User: A tryptophan sits on a helix in this site, among aliphatic and polar side chains. The target is a PadR-family DNA-binding transcriptional regulator from Bacillales, possibly just one domain of it, and the binder is a nanobody, numbered sequentially along its chain.

Target: MIPISHEVYRMDRELMKGSIDILLLSEIITQDKYGFEIMESLKKKSADTYYMSEGTLYTALKRNELKGLVVSYWTKVKGSGRRKYYHITDAGCTQLIKQLAEWQKLNSIIRRCSALNEKSSC

Starting nanobody: DVQLVESGGGLVQPGGSLRLSCAASESILGNSLMAWYRQGPGEQRELVAVIITPGRLHYADSVKGRFTISRDNAKNMVYLLMSNLRPEDTAVYYCNRLWSGPWGQGTQVTVSS

The predicted pose of the binder on its target:
């Protein structure tokens, strides 16, 4: 019997671009988090199929902070270090809820257009 | 696959109160934003309330101050307490995860004098 090699599967990065803000806001809506925590949570939840880079993460965090959708604060950690935590604002919660509804509509459209069953239409 | 069953609807006079219940077939705690929606005659389904955590809730403007969403994690239940009901609240009410389908049958709420 010949062993079958298992390749590591990763999500298409272009497809994931459209969901960066949804993923980011979803991570901090349940609990305030700092940047590394967000990246590790997404990696774990995707079963290691998605890795958000620091560049992508902090660009998105800055964009959402400028829009008033998140705020940040510093927390002292052991020693002389400090850690920047992010908190979703009420406006951020409203935006996330709207974005998730739009994602559901998009998912429905894609299913209808790609379905082989009866009554599908675009 | 999670099944959601809505109950608690009925006929009520304007100004009255009802509590809707949503029973889930599997645990939905901690990983999902739960929501109540409603659909009136000839209308599109609209979002009514969302619960993220017990301290973080979202309501449609039309129901703020009158409706309260809550959940009981031990019983795997989500609730909608409706107070000061008005005729425009007449609809079939559905619970669901915020971005999820499929939809249950819903529970009819009718507010009529």
């Amino acid at each position: 019997m010949i062993p079958i090699s298992h390749e590591v599967y990763r999500m298409d990065r272009e497809l994931m671009k459209g969901s960066i803000d949804i993923l980011l806001l979803s991570e901090i809506i349940t609990q305030d988090k700092y940047g590394f925590e967000i990246m590790e949570s997404l990696k774990k939840k995707s079963a290691d199929t998605y890795y958000m880079s620091e560049g992508t993460l902090y660009t998105a965090l800055k964009r959402n902070e400028l829009k008033g959708l998140v705020v940040s604060y510093w927390t002292k950690v052991k020693g002389s270090g400090r850690r920047k935590y992010y908190h979703i604002t009420d406006a951020g919660c409203t935006q996330l809820i709207k974005q998730l509804a739009e994602w559901q509509k998009l998912n429905s459209i894609i299913r209808r257009c790609s379905a082989l069953n009866e009554k599908s239409s675009c | 696959d999670v099944q959601l069953v809505e109950s608690g609807g009925g006929l009520v006079q304007p100004g009255g109160s009802l509590r809707l219940s949503c029973a889930a077939s599997e645990s939905i705690l901690g990983n999902s934003l739960m929501a109540w929606y409603r659909q009136g005659p000839g209308e599109q389904r609209e979002l009514v309330a969302v619960i993220i955590t017990p301290g973080r809730l979202h309501y449609a403007d039309s129901v703020k101050g009158r409706f309260t969403i809550s959940r009981d994690n031990a019983k795997n239940m989500v609730y909608l307490l409706m107070s000061n009901l008005r005729p425009e609240d007449t609809a079939v009410y559905y619970c669901n995860r915020l971005w999820s389908g499929p939809w249950g049958q819903g529970t009819q709420v009718t507010v009529s004098s």

How should I read the results?

Expert: All structures and outcomes here are model predictions, untested by experiment. Each design is compared with the baseline, the best sequence up to that point.

User: What does V50R/R56Q do?

Expert: In CDR2, Val50 rests on target Ile97, while Arg56 hydrogen-bonds to target His87 and the Ile88 backbone and lies against Ile88 and Cys93. Predicted affinity decreases sharply, and no reliable pose emerges. A charge beside a hydrophobic residue and the loss of arginine's reach could both be costly.

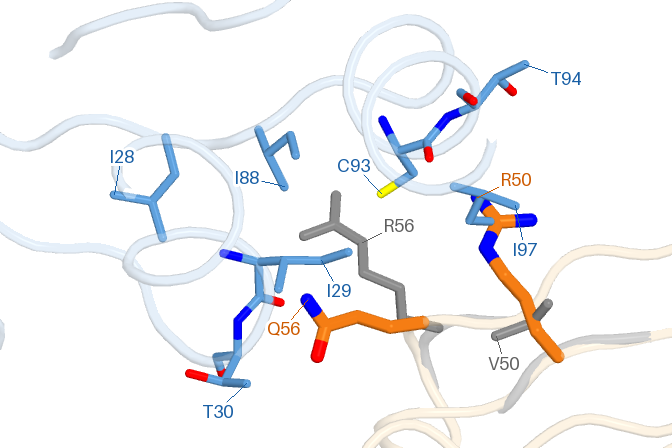
V50R/R56Q laid onto the earlier pose near target Ile88, Cys93 and Ile97, with old side chains gray, new ones orange and target residues blue. Each close-up shows one of several predicted models, with close polar atoms joined by dashes; the text goes by what most predictions agree on, which may be fewer bonds.

User: And V50A/L98N?

Expert: Val50 and CDR3's Leu98 share target Ile97, and Leu98 also meets target Leu100. The calculation disfavors the pair and cannot place the binder with confidence. Both replacements remove nonpolar surface, probably leaving this greasy patch poorly covered.

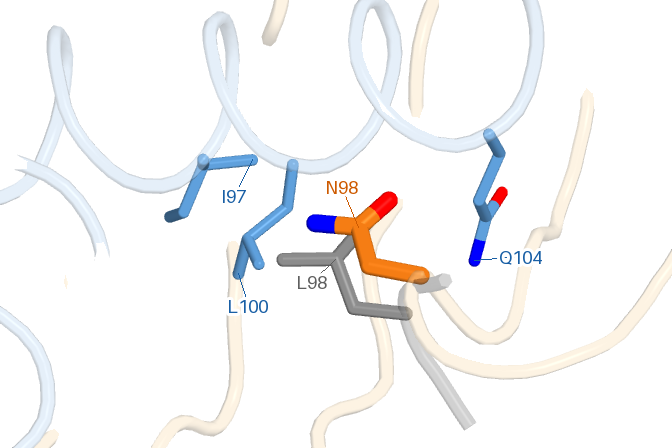
L98N with target Ile97, Leu100 and Gln104.

User: What about H58W/W99P?

Expert: CDR2's His58 lies on target Thr94 and Ile97, and CDR3's Trp99 on target Leu100. Predicted affinity increases, making this the baseline. Trp58 keeps the same partners with a broader ring. Pro99 contacts target Leu100 and Trp103, and its backbone hydrogen-bonds to target Gln104, as binder Tyr37 and Asn96 now do too. Although Leu98 slips off target Leu100, proline may seat the loop more closely; neither replacement is isolated.

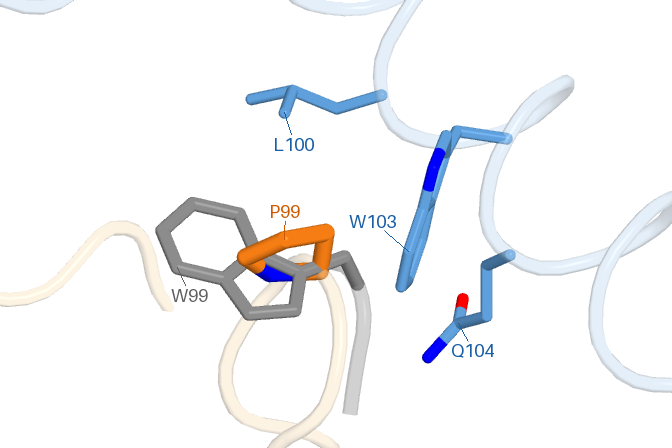
W99P with target Leu100, Trp103 and Gln104.

User: How does N96R/S100E fare?

Expert: In CDR3, Asn96 hydrogen-bonds to target Gln104, while Ser100 only brushes target Trp103 and Gln104. This design is strongly disfavored by the calculation. Glu100 gains contact with target Trp103 and a hydrogen bond to Asn107, but Arg96 hardly reaches Gln104, and binder Trp58 leaves target Thr94. The longer side chains may disturb the fit more than the new bonds repay.

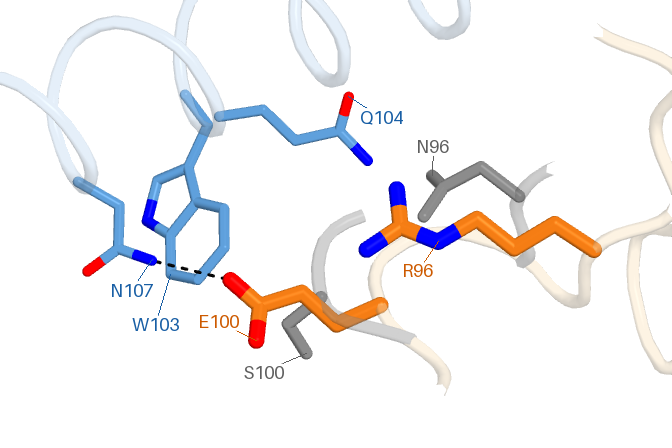
N96R/S100E with target Trp103, Gln104 and Asn107.

User: What happens with R56G alone?

Expert: In this baseline, Arg56 bonds to the target's Ile88 backbone, leans on Ile88 and Cys93, and forms a salt bridge with Asp90. Predicted affinity decreases steeply, with no dependable pose. Glycine has no side chain to supply those contacts, which suggests that arginine anchors this edge of the site.

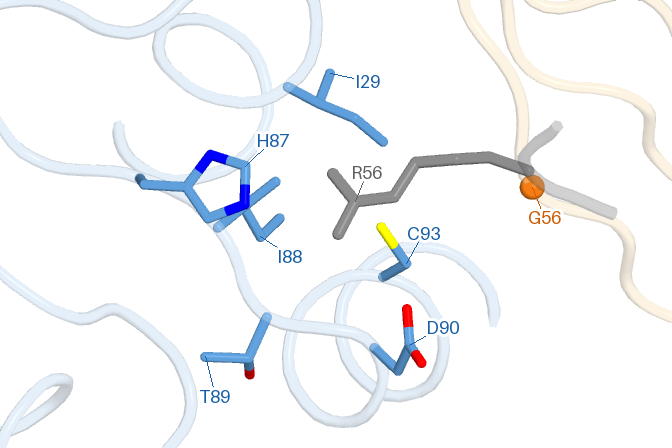
R56G with target Ile88, Asp90 and Cys93.

User: And T53P/G101E?

Expert: Neither Thr53 in CDR2 nor Gly101 in CDR3 has a steady target contact. The calculation favors the pair, and both enter the baseline. Pro53 rests against target Thr30, while Glu101 hydrogen-bonds to target Asn107 and lies along Arg111, forming a salt bridge. Binder Leu98 regains target Leu100, and the Ser100 backbone bonds to target Gln104. Extending the interface at both ends plausibly helps, though each replacement's share is unknown.

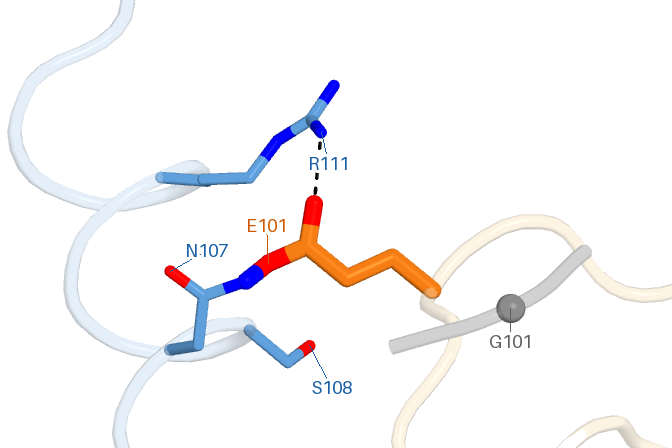
G101E, with the old binder laid onto the new pose, beside target Asn107, Ser108 and Arg111.

User: What does I28T do?

Expert: The binder's Ile28, in CDR1, makes no lasting contact with the target. Predicted affinity is essentially unchanged, so the baseline stays. Threonine also finds no partner, consistent with a position outside the interface, and binder Glu101 lies less closely against target Arg111 at no evident cost.

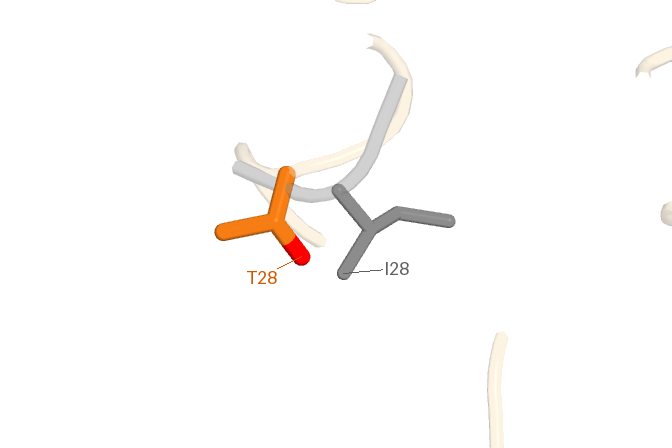
I28T, with no target residue near enough to draw.

User: How about V50I/E101Q?

Expert: Val50 touches target Ile97, and Glu101 engages target Asn107 and Arg111. A large decrease in predicted affinity follows. Ile50 still meets Ile97, but binder Trp58 loses target Thr94. Gln101 gives up the salt bridge and bonds to the target's Gln104 backbone instead. Crowding by the extra methyl group, the missing charge, or both could be responsible.

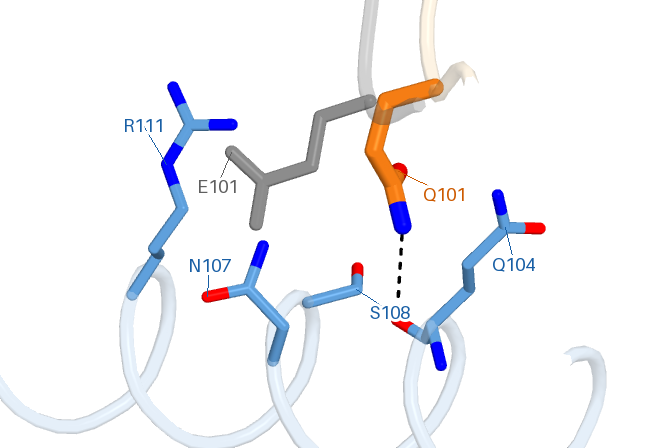
E101Q with target Gln104, Asn107 and Arg111.

User: And S100N/E101Q?

Expert: Ser100 bonds through its backbone to target Gln104, next to Glu101's contacts with target Asn107 and Arg111. The design is disfavored by the calculation. Both new amides merely graze the target, binder Leu98 loses target Leu100, and the binder's own Trp103 loses target Gln104. CDR3 seems to loosen. Gln101 is common to this design and the previous one, but never appears alone.

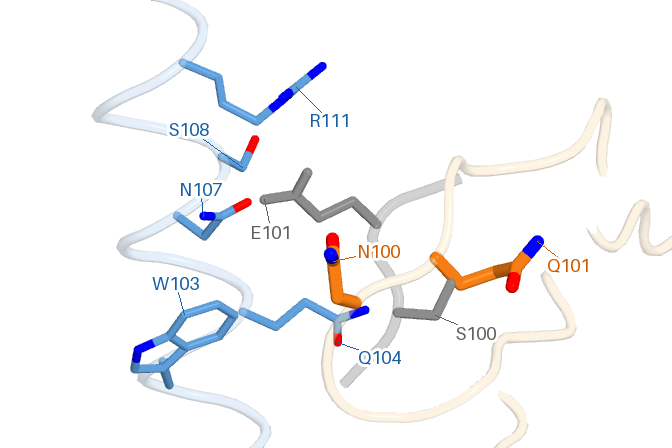
S100N/E101Q with target Trp103, Gln104, Asn107 and Arg111.

User: What about G30A?

Expert: Gly30 in CDR1 has no consistent target partner. The calculation is indifferent, and glycine stays. Alanine makes no steady contact either, so the loop apparently accommodates a methyl group without affecting the interface.

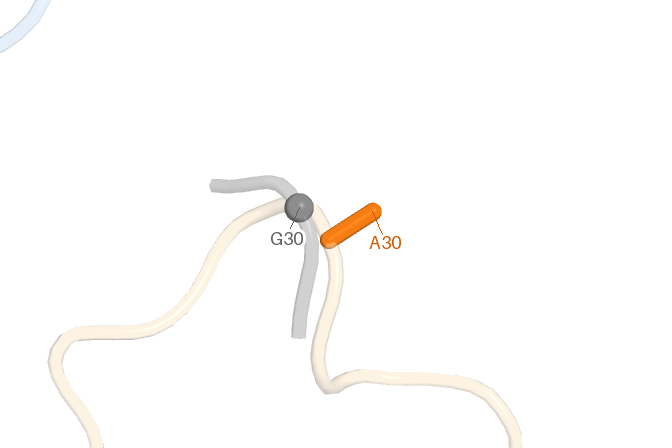
G30A, with no target residue close enough to show.

User: What does L33F/N96A do?

Expert: CDR1's Leu33 lightly touches target Ile29 and Leu100, and Asn96 hydrogen-bonds to target Gln104. Predicted affinity decreases. Phe33 settles against target Leu96, Ile97 and Leu100, but Ala96 contacts nothing steadily, and binder Pro53, Leu98 and Glu101 each lose some packing. The ring's gains may not cover the lost hydrogen bond and these shifts.

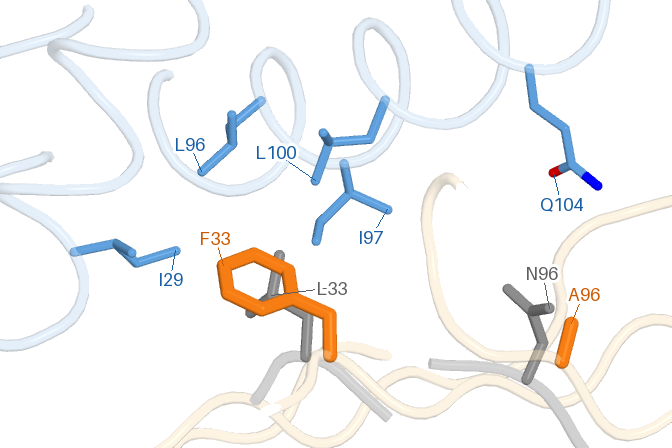
L33F/N96A with target Leu96, Ile97, Leu100 and Gln104.

User: How does R56T fare?

Expert: Here Arg56 pairs with target Asp90 and rests on Cys93. The calculation heavily disfavors the replacement. Threonine scarcely reaches Cys93, and binder Pro53 comes away from target Thr30. As with glycine, the likely problem is losing both length and positive charge, which a hydroxyl cannot make up for.

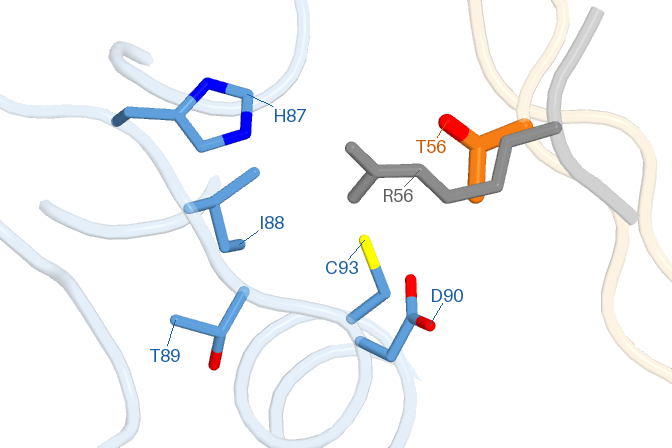
R56T with target Ile88, Asp90 and Cys93.

User: And L33Y/E101P?

Expert: Leu33 skims target Ile29 and Leu100, while Glu101 holds target Asn107 and Arg111. Predicted affinity stays about level, so neither replacement is kept. Tyr33 covers target Leu96, Ile97 and Leu100, Pro101 makes only glancing contacts, and binder Pro53 loses target Thr30. Aromatic packing may offset the lost polar bonds, or both changes may matter little. Either way, Glu101 is dispensable in this combination.

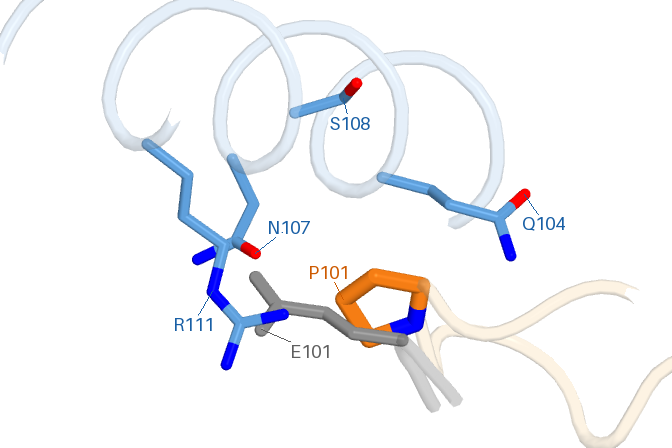
E101P with target Gln104, Asn107 and Arg111.

User: What happens with P54D?

Expert: Pro54 in CDR2 just grazes target Thr30. Predicted affinity increases, and Asp54 joins the baseline. It has no steady target contact, so direct bonding does not explain the gain. Binder Leu33 now packs against target Ile29 and Leu98 against Ile97, while Arg56 leaves Cys93. Removing one of two consecutive prolines may let the loop settle differently.

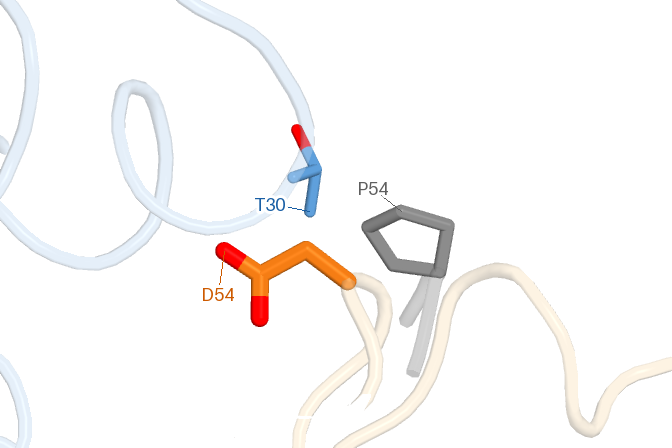
P54D beside target Thr30.

User: What about P53T/W58Y?

Expert: Pro53 now only brushes target Ile29, and Trp58 covers target Thr94 and Ile97. The pair is disfavored by the calculation. Thr53 adds a hydrogen bond to the Ile29 backbone and Tyr58 keeps both partners, so the contacts offer no clear explanation. A smaller ring or a less rigid loop might account for it.

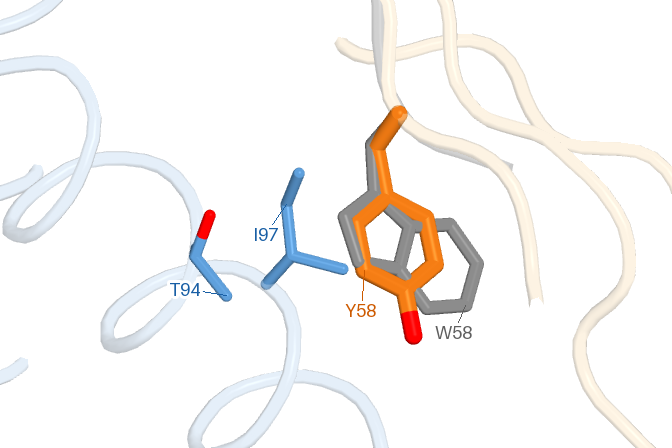
W58Y with target Thr94 and Ile97.

User: And V50A by itself?

Expert: Val50 still sits against target Ile97. Predicted affinity decreases with alanine there. Ala50 keeps that contact, while binder Leu33 shifts from target Ile29 to Ile97, perhaps toward the vacated space. Valine probably fills this spot better, and the designs containing isoleucine or arginine give no support for going larger.

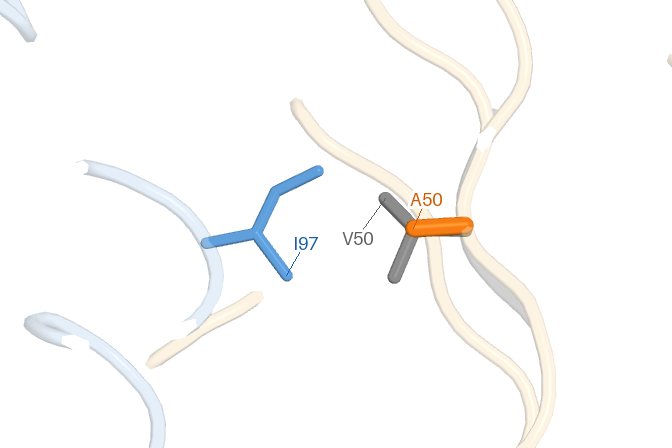
V50A beside target Ile97.

User: What does R56K/L98F do?

Expert: Arg56 bonds to the target's Ile88 backbone and Asp90, and Leu98 lies on target Ile97 and Leu100. Predicted affinity decreases greatly. Lys56 touches target Cys93 but makes neither polar bond. Phe98 keeps leucine's partners and adds target Ala101, while binder Leu33 loses target Ile29. Lysine may be unable to bridge two partners as arginine's guanidinium group does, though the bulkier Phe98 could also contribute.

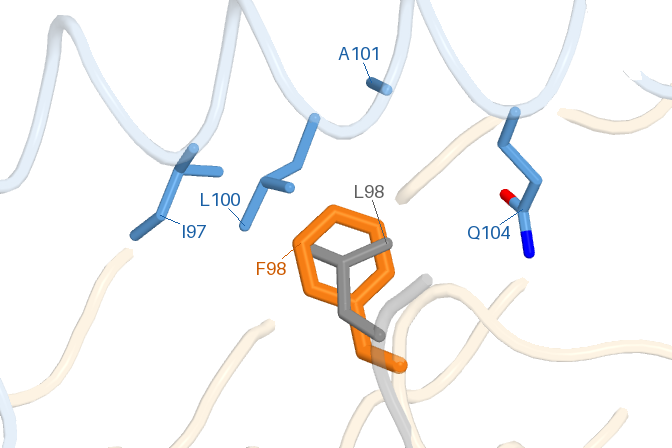
L98F with target Ile97, Leu100, Ala101 and Gln104.

User: Which design comes out best overall?

Expert: The one carrying T53P/P54D/H58W/W99P/G101E. The calculation strongly favors it over the start and models its interface with confidence.

Final nanobody: DVQLVESGGGLVQPGGSLRLSCAASESILGNSLMAWYRQGPGEQRELVAVIIPDGRLWYADSVKGRFTISRDNAKNMVYLLMSNLRPEDTAVYYCNRLPSEPWGQGTQVTVSS

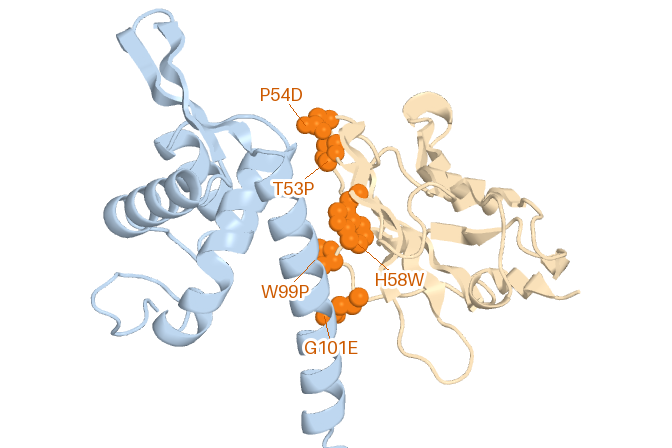
The whole final complex, with the target pale blue, the binder pale orange and side chains that differ from the start as orange spheres.

User: So what does this target want from a binder?

Expert: The predictions favor a hydrophobic center with polar contacts on either side. Binder Val50, Ile52, Trp58 and Leu98 surround target Ile97, Leu33 and Ile52 meet target Ile29, and Leu98 and Pro99 cover target Leu100, with Pro99 also against target Trp103. This suits compact aliphatic side chains, with a broad ring at binder position 58.

On one side, the clearest preference is for arginine at binder position 56, reaching target Asp90 and the Ile88 backbone. On the other, target Gln104 takes hydrogen bonds from binder Tyr37, Asn96 and the Ser100 backbone. Binder Glu101 suits the target's Asn107 and nearby Arg111, although its salt bridge does not persist in the final model. In CDR2, Pro53 followed by Asp54 is favored, possibly for loop shape.

The predictions argue against replacing Arg56 or shrinking Val50. With less certainty, since these replacements come in pairs, they also disfavor enlarging Val50, swapping Asn96, Leu98 or Ser100, and putting glutamine at binder position 101.